The target is a metallo-beta-lactamase domain-containing protein from Rothia.

Target sequence: MKMTKYTHSCIRLENEGRTLVLDPGNFAAEGEHATALEDADYLFVTHAHPDHFDGPSVLPLIAERAESQTPLKIWAPETVAQVIKEAVPAAEVTVVSSDSEFSIPGFEVKTYGGQHALIHPLIQTIANVGYLINGAVYHPGDSLVVPHRVRANTVLVPIHAPWSKVQEVIDFVIATGAQRVVPIHNGMINANGTGIIEGLVTNFGAKYGTELKHLNPGESIEVEA

Starting minibinder: MRVEGKTREEFLREAEEALREVAENGTEPDALRLMVVLYLGYRDGVISPEEMKRLHDELWRPF

A model of the two together, with the target as the first chain:
Amino acid sequence: MKMTKYTHSCIRLENEGRTLVLDPGNFAAEGEHATALEDADYLFVTHAHPDHFDGPSVLPLIAERAESQTPLKIWAPETVAQVIKEAVPAAEVTVVSSDSEFSIPGFEVKTYGGQHALIHPLIQTIANVGYLINGAVYHPGDSLVVPHRVRANTVLVPIHAPWSKVQEVIDFVIATGAQRVVPIHNGMINANGTGIIEGLVTNFGAKYGTELKHLNPGESIEVEA
Amino acid sequence: MRVEGKTREEFLREAEEALREVAENGTEPDALRLMVVLYLGYRDGVISPEEMKRLHDELWRPF
Repeated sequence: MKMTKYTHSCIRLENEGRTLVLDPGNFAAEGEHATALEDADYLFVTHAHPDHFDGPSVLPLIAERAESQTPLKIWAPETVAQVIKEAVPAAEVTVVSSDSEFSIPGFEVKTYGGQHALIHPLIQTIANVGYLINGAVYHPGDSLVVPHRVRANTVLVPIHAPWSKVQEVIDFVIATGAQRVVPIHNGMINANGTGIIEGLVTNFGAKYGTELKHLNPGESIEVEA
Repeated sequence: MRVEGKTREEFLREAEEALREVAENGTEPDALRLMVVLYLGYRDGVISPEEMKRLHDELWRPF
């Protein structure tokens, strides 16, 4: 399975002639969504925040595909699914919750989580779905909750957010026990912050047999299912 | 807020007012509802793509 990282938390997965894209957010460069979603069969969204679902850029693409012979098939939590259906009634959207599983051509999917990480008690939390793809790649969305009874080969790690401490990031990495971690949610930090956080994750992850692999937007790795 | 029967100027005035209300007292579900209205205003030709994007960026700025 080929995994390509795009800006922030956007990931493209290609397997058995099928393409899945997760979390095309609003930190993307101009034209990036068109590249990331090129010939995509499926779109998964973890939650409704604009850094994971860029409504202005993605809804027109969904609408265009809904009128084509190759409609984009979408899975998202109810909050995002309702937005997409209201904006584009012809869209093919399936509501997902945590603790579900399903199979689609090219991908076996299990879902985890259910709630966005706490930002502040005065801010209502929203739904967040973590996606395990082919038992091999885990995309947590905006959560550091470890998926139970799962040891994915590759875990996508939100390395920086207003809702996290680096301690929580490191403990998430250690507790998942993944062979490899790939930083995501990195669109709000500069090179200095990246160097410090990835250095800590690398050093502590290595003590538990985990490698950190940094991917710049457009860079790819092979992930074994 | 609704799109039907509004001029561009009426829509933009109401959208700016709704943006202020969300910024002051709104929740994320309130922001999501307004985002759909902004998209529908664009889809129906009431506002430009640039206006939709600007209003969307303003909508999420407090969050």

All structures and binding outcomes here come from computed models, not from measurements.

## Trial 1

The binder receives L40→I and H56→L. L40 only grazes the target's E86 and A87, while H56 rests on the target's P56. Predicted affinity decreases sharply. The variant has no reliable docked position, and the two replacements cannot be judged separately. The starting design remains the incumbent, the best so far.

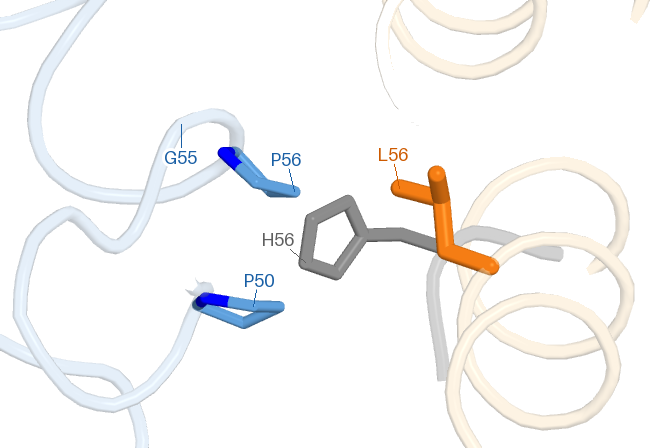
H56→L near target P50, G55 and P56, with the old side chain gray, the new one orange and target residues blue. In every panel, a dashed line is a polar contact in that particular model; the text goes by what most predictions agree on, which may be fewer bonds.

## Trial 2

L32→Y replaces a helix 2 leucine that lies against target A48 and V83. Predicted affinity decreases, and the leucine stays. No convincing complex emerges, perhaps because tyrosine is too bulky for this aliphatic patch.

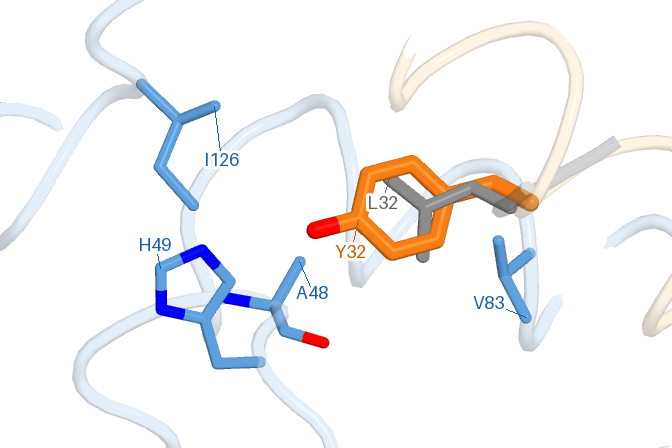
L32→Y beside target A48, H49, V83 and I126.

## Trial 3

M35→L alters another helix 2 residue touching target V83. Predicted affinity increases, making this the incumbent. L35 meets target G55 and L59, while binder K53 gains a salt bridge to target D54, although binder D57 also approaches that like charge. Leucine, branched and less flexible than methionine, probably fits this surface more snugly.

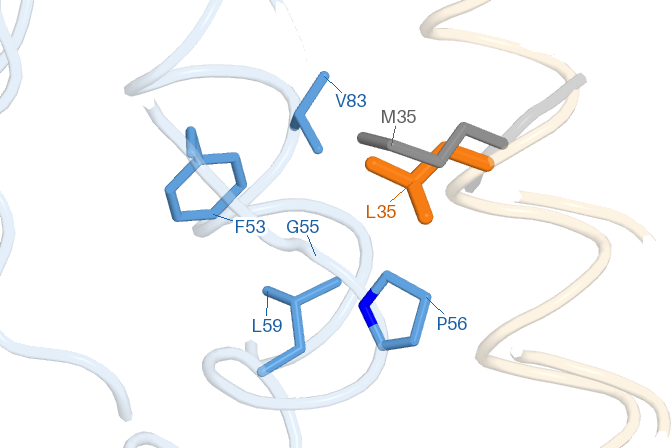
M35→L among target F53, G55, P56, L59 and V83.

## Trial 4

L19→A and L40→F come together. L19, in helix 1, has no lasting target contact, and L40 just brushes target A87. The pair increases predicted affinity, and both are kept. A19 stays clear of the target, but F40 settles against A87, and binder E28 gains contact with target A48 and a hydrogen bond to T79. The ring may cover A87 better, though A19 could also contribute by shifting the binder's helices.

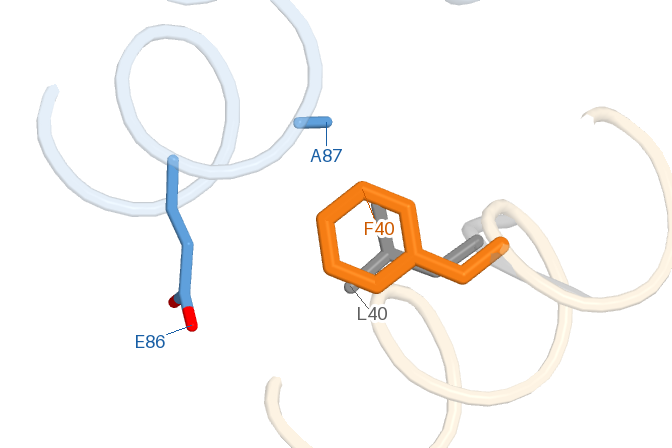
L40→F next to target E86 and A87.

## Trial 5

M52→H changes a helix 3 residue resting on target P56. A large decrease in predicted affinity follows, so M52 stays. Histidine still touches P56, and binder F63 gains target H49, I119 and P162. However, binder L32 loses target A48, and L35 loses G55 and P56. A more polar, rigid side chain here may unseat helix 2.

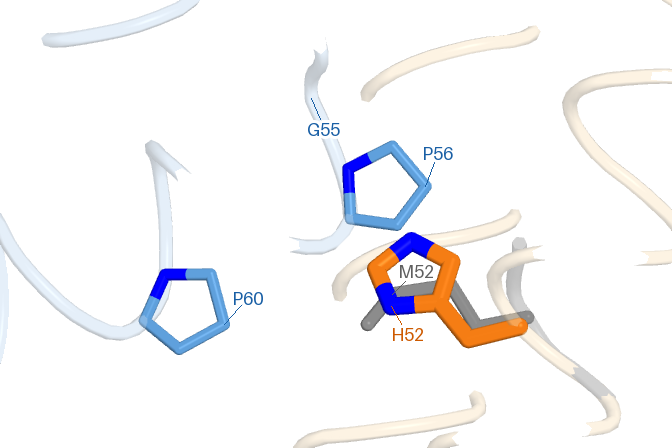
M52→H with target G55, P56 and P60.

## Trial 6

R2→S and F63→P alter the binder's two ends. R2 has no persistent target contact, whereas F63 lies against target F27, P50, D51 and M188. Predicted affinity decreases, and neither is kept. Neither new residue engages the target, and binder W60 and P62 lose target A48 and H49 respectively. The tail seems to loosen in this combination, though an effect of S2 cannot be excluded.

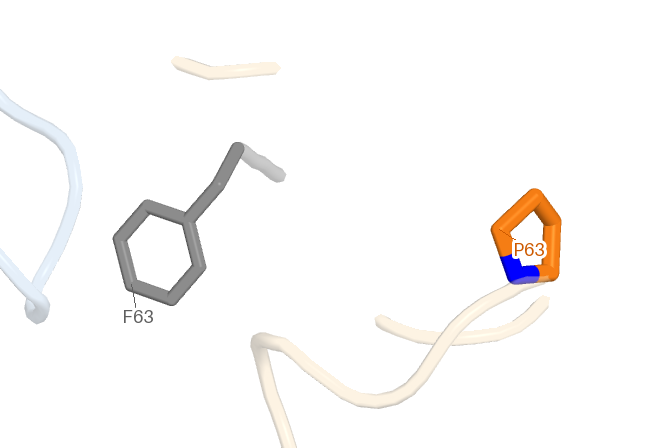
F63→P, with the old binder laid onto the new pose and no target residue near enough to draw.

## Trial 7

This trial combines L35→A, H56→I and P62→S. L35 covers target G55, P56 and L59, H56 touches target P50 and P56, and P62 meets target H49 and P50. Predicted affinity decreases steeply, leaving the incumbent in place. The binder cannot be placed with confidence. Alanine and serine both remove nonpolar surface, a plausible cost, but no replacement is isolated.

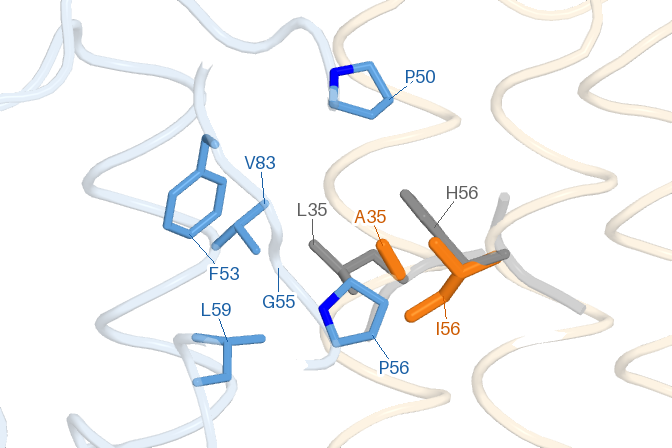
L35→A and H56→I laid onto the earlier pose, with target P50, F53, G55, P56, L59 and V83.

## Trial 8

H56→M alone replaces the histidine touching target P50 and P56. Predicted affinity is essentially unchanged, and the incumbent keeps H56. Methionine retains the P56 contact but not P50, suggesting that the histidine ring is not essential.

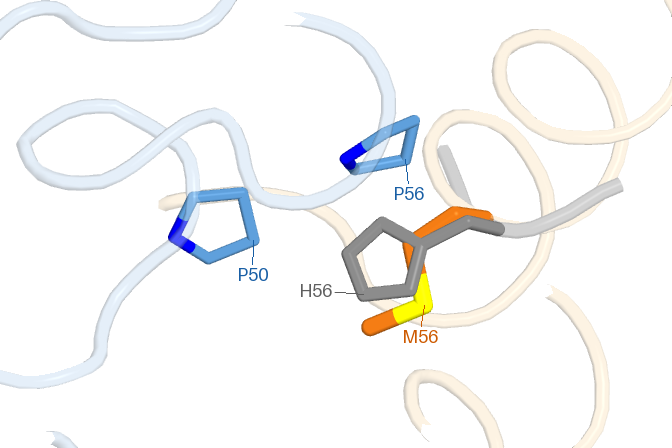
H56→M beside target P50 and P56.

## Trial 9

The replacements are V36→K and F63→Y. V36 sits against target V83 and E86, and F63 against target F27, P50, D51 and M188. Predicted affinity holds about level, so neither is adopted. K36 trades the valine's packing for a salt bridge to E86. Y63 keeps the ring's contacts and adds a hydrogen bond to target N26. Such polar bonds may gain little because they compete with water, or the two effects may cancel.

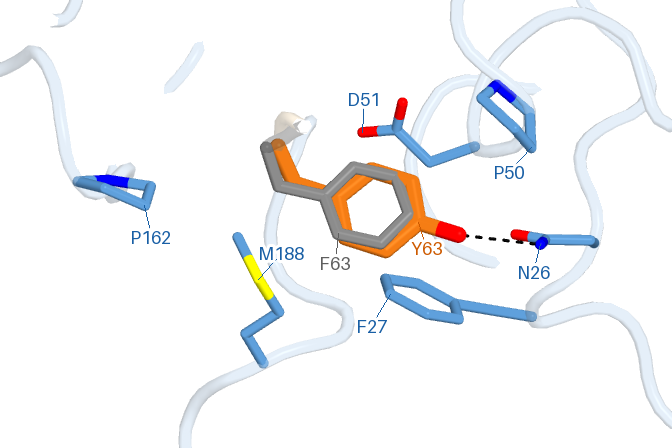
F63→Y among target N26, F27, P50, D51, P162 and M188.

## Trial 10

Y42→I and R43→Q change neighbors in helix 2. Y42 leans on target P60, and R43 scarcely reaches target A87. Predicted affinity decreases greatly, and both are discarded. No dependable binding arrangement is found. Aromatic rings stack well on proline, so losing the tyrosine may matter, but the glutamine's share is unknown.

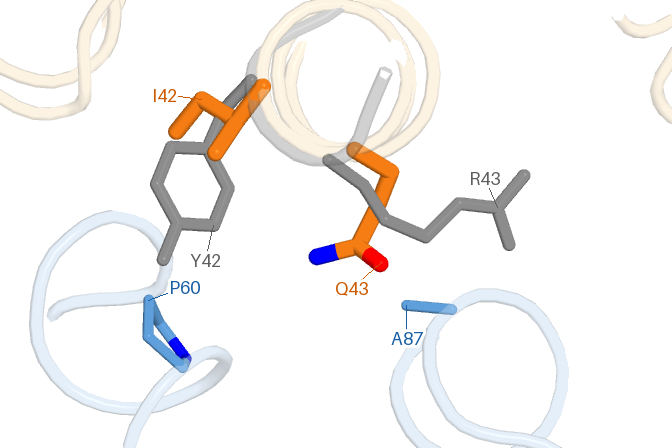
Y42→I and R43→Q with target P60 and A87.

## Trial 11

L35→K and M52→E put charges where L35 meets target G55, P56 and L59 and where M52 meets P56. The result is a large decrease in predicted affinity, and the incumbent stands. The model gives no trustworthy complex. Burying charges against this uncharged patch is probably costly, whichever replacement matters more.

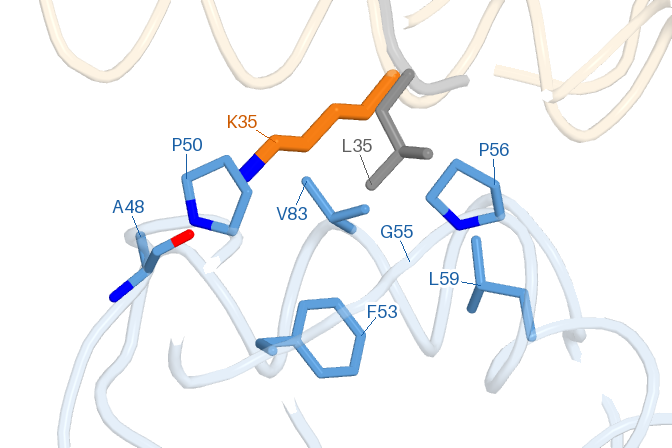
L35→K laid onto the earlier pose, with target A48, P50, F53, G55, P56, L59 and V83.

## Trial 12

F40→R and W60→R replace the ring on target A87 and the loop tryptophan on target A48, H49 and P50. Predicted affinity decreases heavily, so both rings stay. R40 forms a salt bridge with target E86, R60 keeps only P50, and binder P62 loses H49 and P50. The new charge pair apparently cannot repay the lost packing.

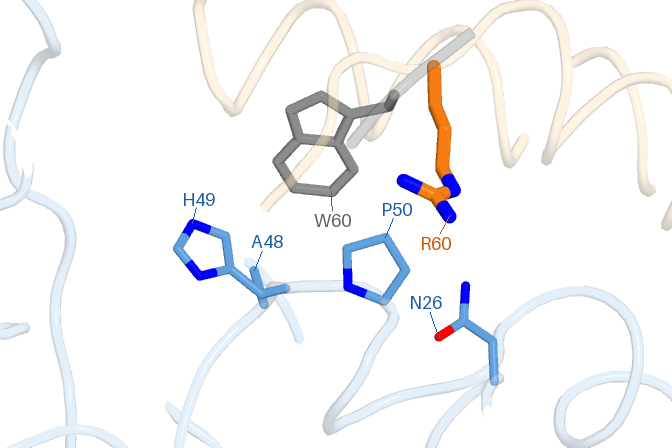
W60→R near target N26, A48, H49 and P50.

## Trial 13

L35→M, V36→A and F40→H all fall on helix 2. L35 contacts target G55, P56 and L59, V36 contacts V83 and E86, and F40 contacts A87. Predicted affinity decreases sharply, and none is retained. The binder's placement becomes uncertain. Methionine already did worse than leucine at 35, and the smaller alanine and more polar histidine may weaken this face further.

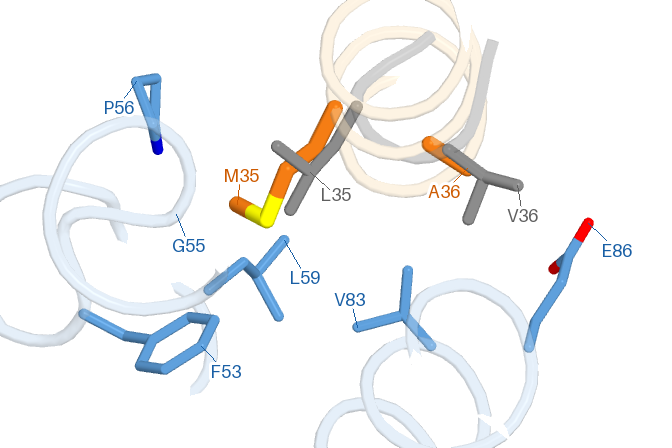
L35→M and V36→A with target F53, G55, P56, L59, V83 and E86.

## Trial 14

This trial makes P29→E, R61→P and F63→P. P29 and R61 have no stable target contacts, while F63 lies on target F27, P50, D51 and M188. Predicted affinity increases, and all three enter the incumbent.

E29 stays off the target, P61 skims target P50, and P63 meets target H49 and I119. Binder P62 gains target F27 but loses H49, while H56 loses P50 and W60 loses A48. Binder E28 adds a backbone hydrogen bond to target Q124, and R33 a salt bridge to E86. Consecutive prolines may stiffen the tail into a shape that fits, and E29 may reposition helix 2. F63→P was also part of the decrease in trial 6, so its effect may depend on its companions.

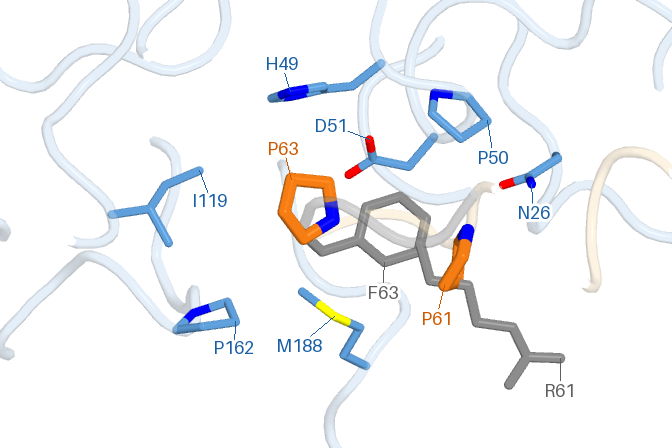
F63→P and R61→P among target N26, H49, P50, D51, I119, P162 and M188.

## Trial 15

E29→P and F40→L restore starting residues, alongside E51→D in helix 3. Of the old residues, only F40 holds a target contact, with A87. Predicted affinity decreases by a wide margin, and the incumbent is unchanged. P29 and binder D51 stay off the target, L40 hardly reaches A87, and binder E28 loses its backbone bond to target Q124. This is consistent with useful roles for E29 and F40, but aspartate, a poorer helix former, could also contribute.

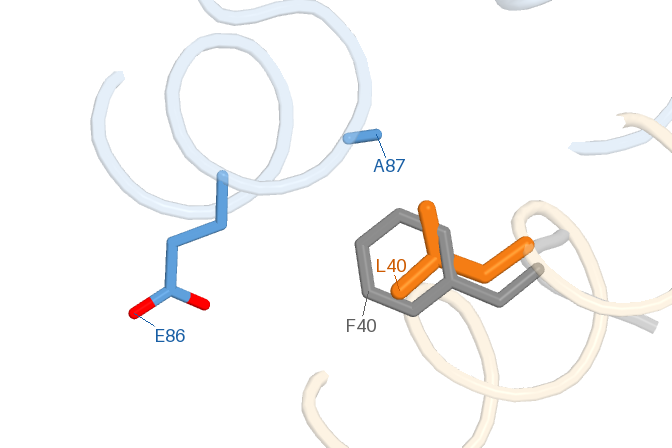
F40→L beside target E86 and A87.

## Trial 16

R33→E and F40→W replace the salt bridge partner of target E86 and the ring on target A87. Predicted affinity decreases steeply, and neither is kept. E33 makes no lasting contact, and W40 only grazes E86 and A87. Binder H56 regains target P50, but E28 loses A48 and T79, including its hydrogen bond. Repulsion from E86, an oversized ring, or both may displace helix 2.

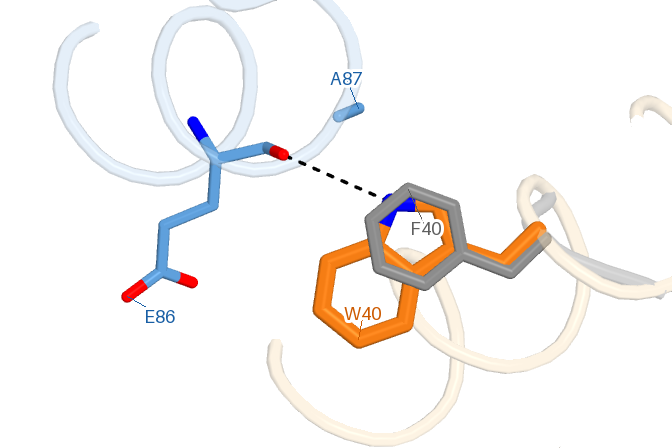
F40→W beside target E86 and A87.

## What the predictions favor

The best design is the incumbent from trial 14, carrying L19→A, P29→E, M35→L, L40→F, R61→P and F63→P. Its modelled interface is confident, and its predicted affinity is far above that of the starting design.

Final sequence: MRVEGKTREEFLREAEEAAREVAENGTEEDALRLLVVLYFGYRDGVISPEEMKRLHDELWPPP

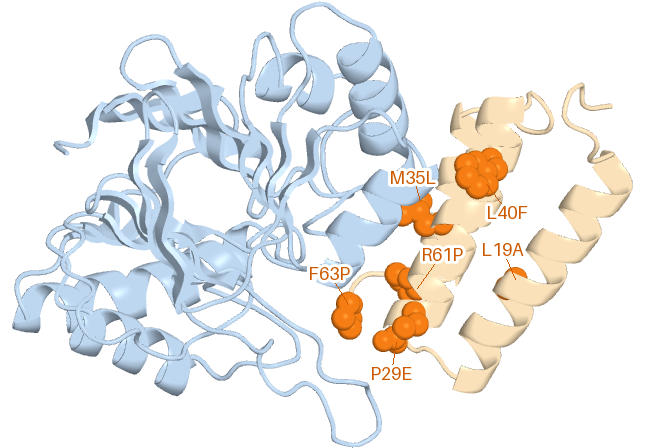
The final complex, with the target pale blue, the binder pale orange and side chains that differ from the start as orange spheres.

The predictions favor a largely nonpolar face on binder helix 2. Leucine suits position 32, against target A48, T79 and V83, and position 35, against target G55, P56, L59 and V83. V36 adds to the cover of V83. Binder Y39, never varied, spans target L59, P60, A87 and V88, with F40 on A87 and Y42 on P60. Position 40 appears to prefer phenylalanine, though it was never changed alone.

On helix 3, methionine at 52 and histidine or methionine at 56 suit target P56. In the tail, W60 rests on target P50, and the favored proline run reaches target F27, H49, P50, D51 and I119. Polar contacts complete the interface: binder E28 with target T79 and Q124, R33 with E86, and K53 with D54.

The clearest replacements to avoid are tyrosine at 32 and histidine at 52. Combined replacements also argue against charges at 35 or 52, shrinking 35, removing the rings at 40, 42 or 60, and an acid at 33. Added polar bonds show no predicted benefit where they come at the cost of nonpolar packing.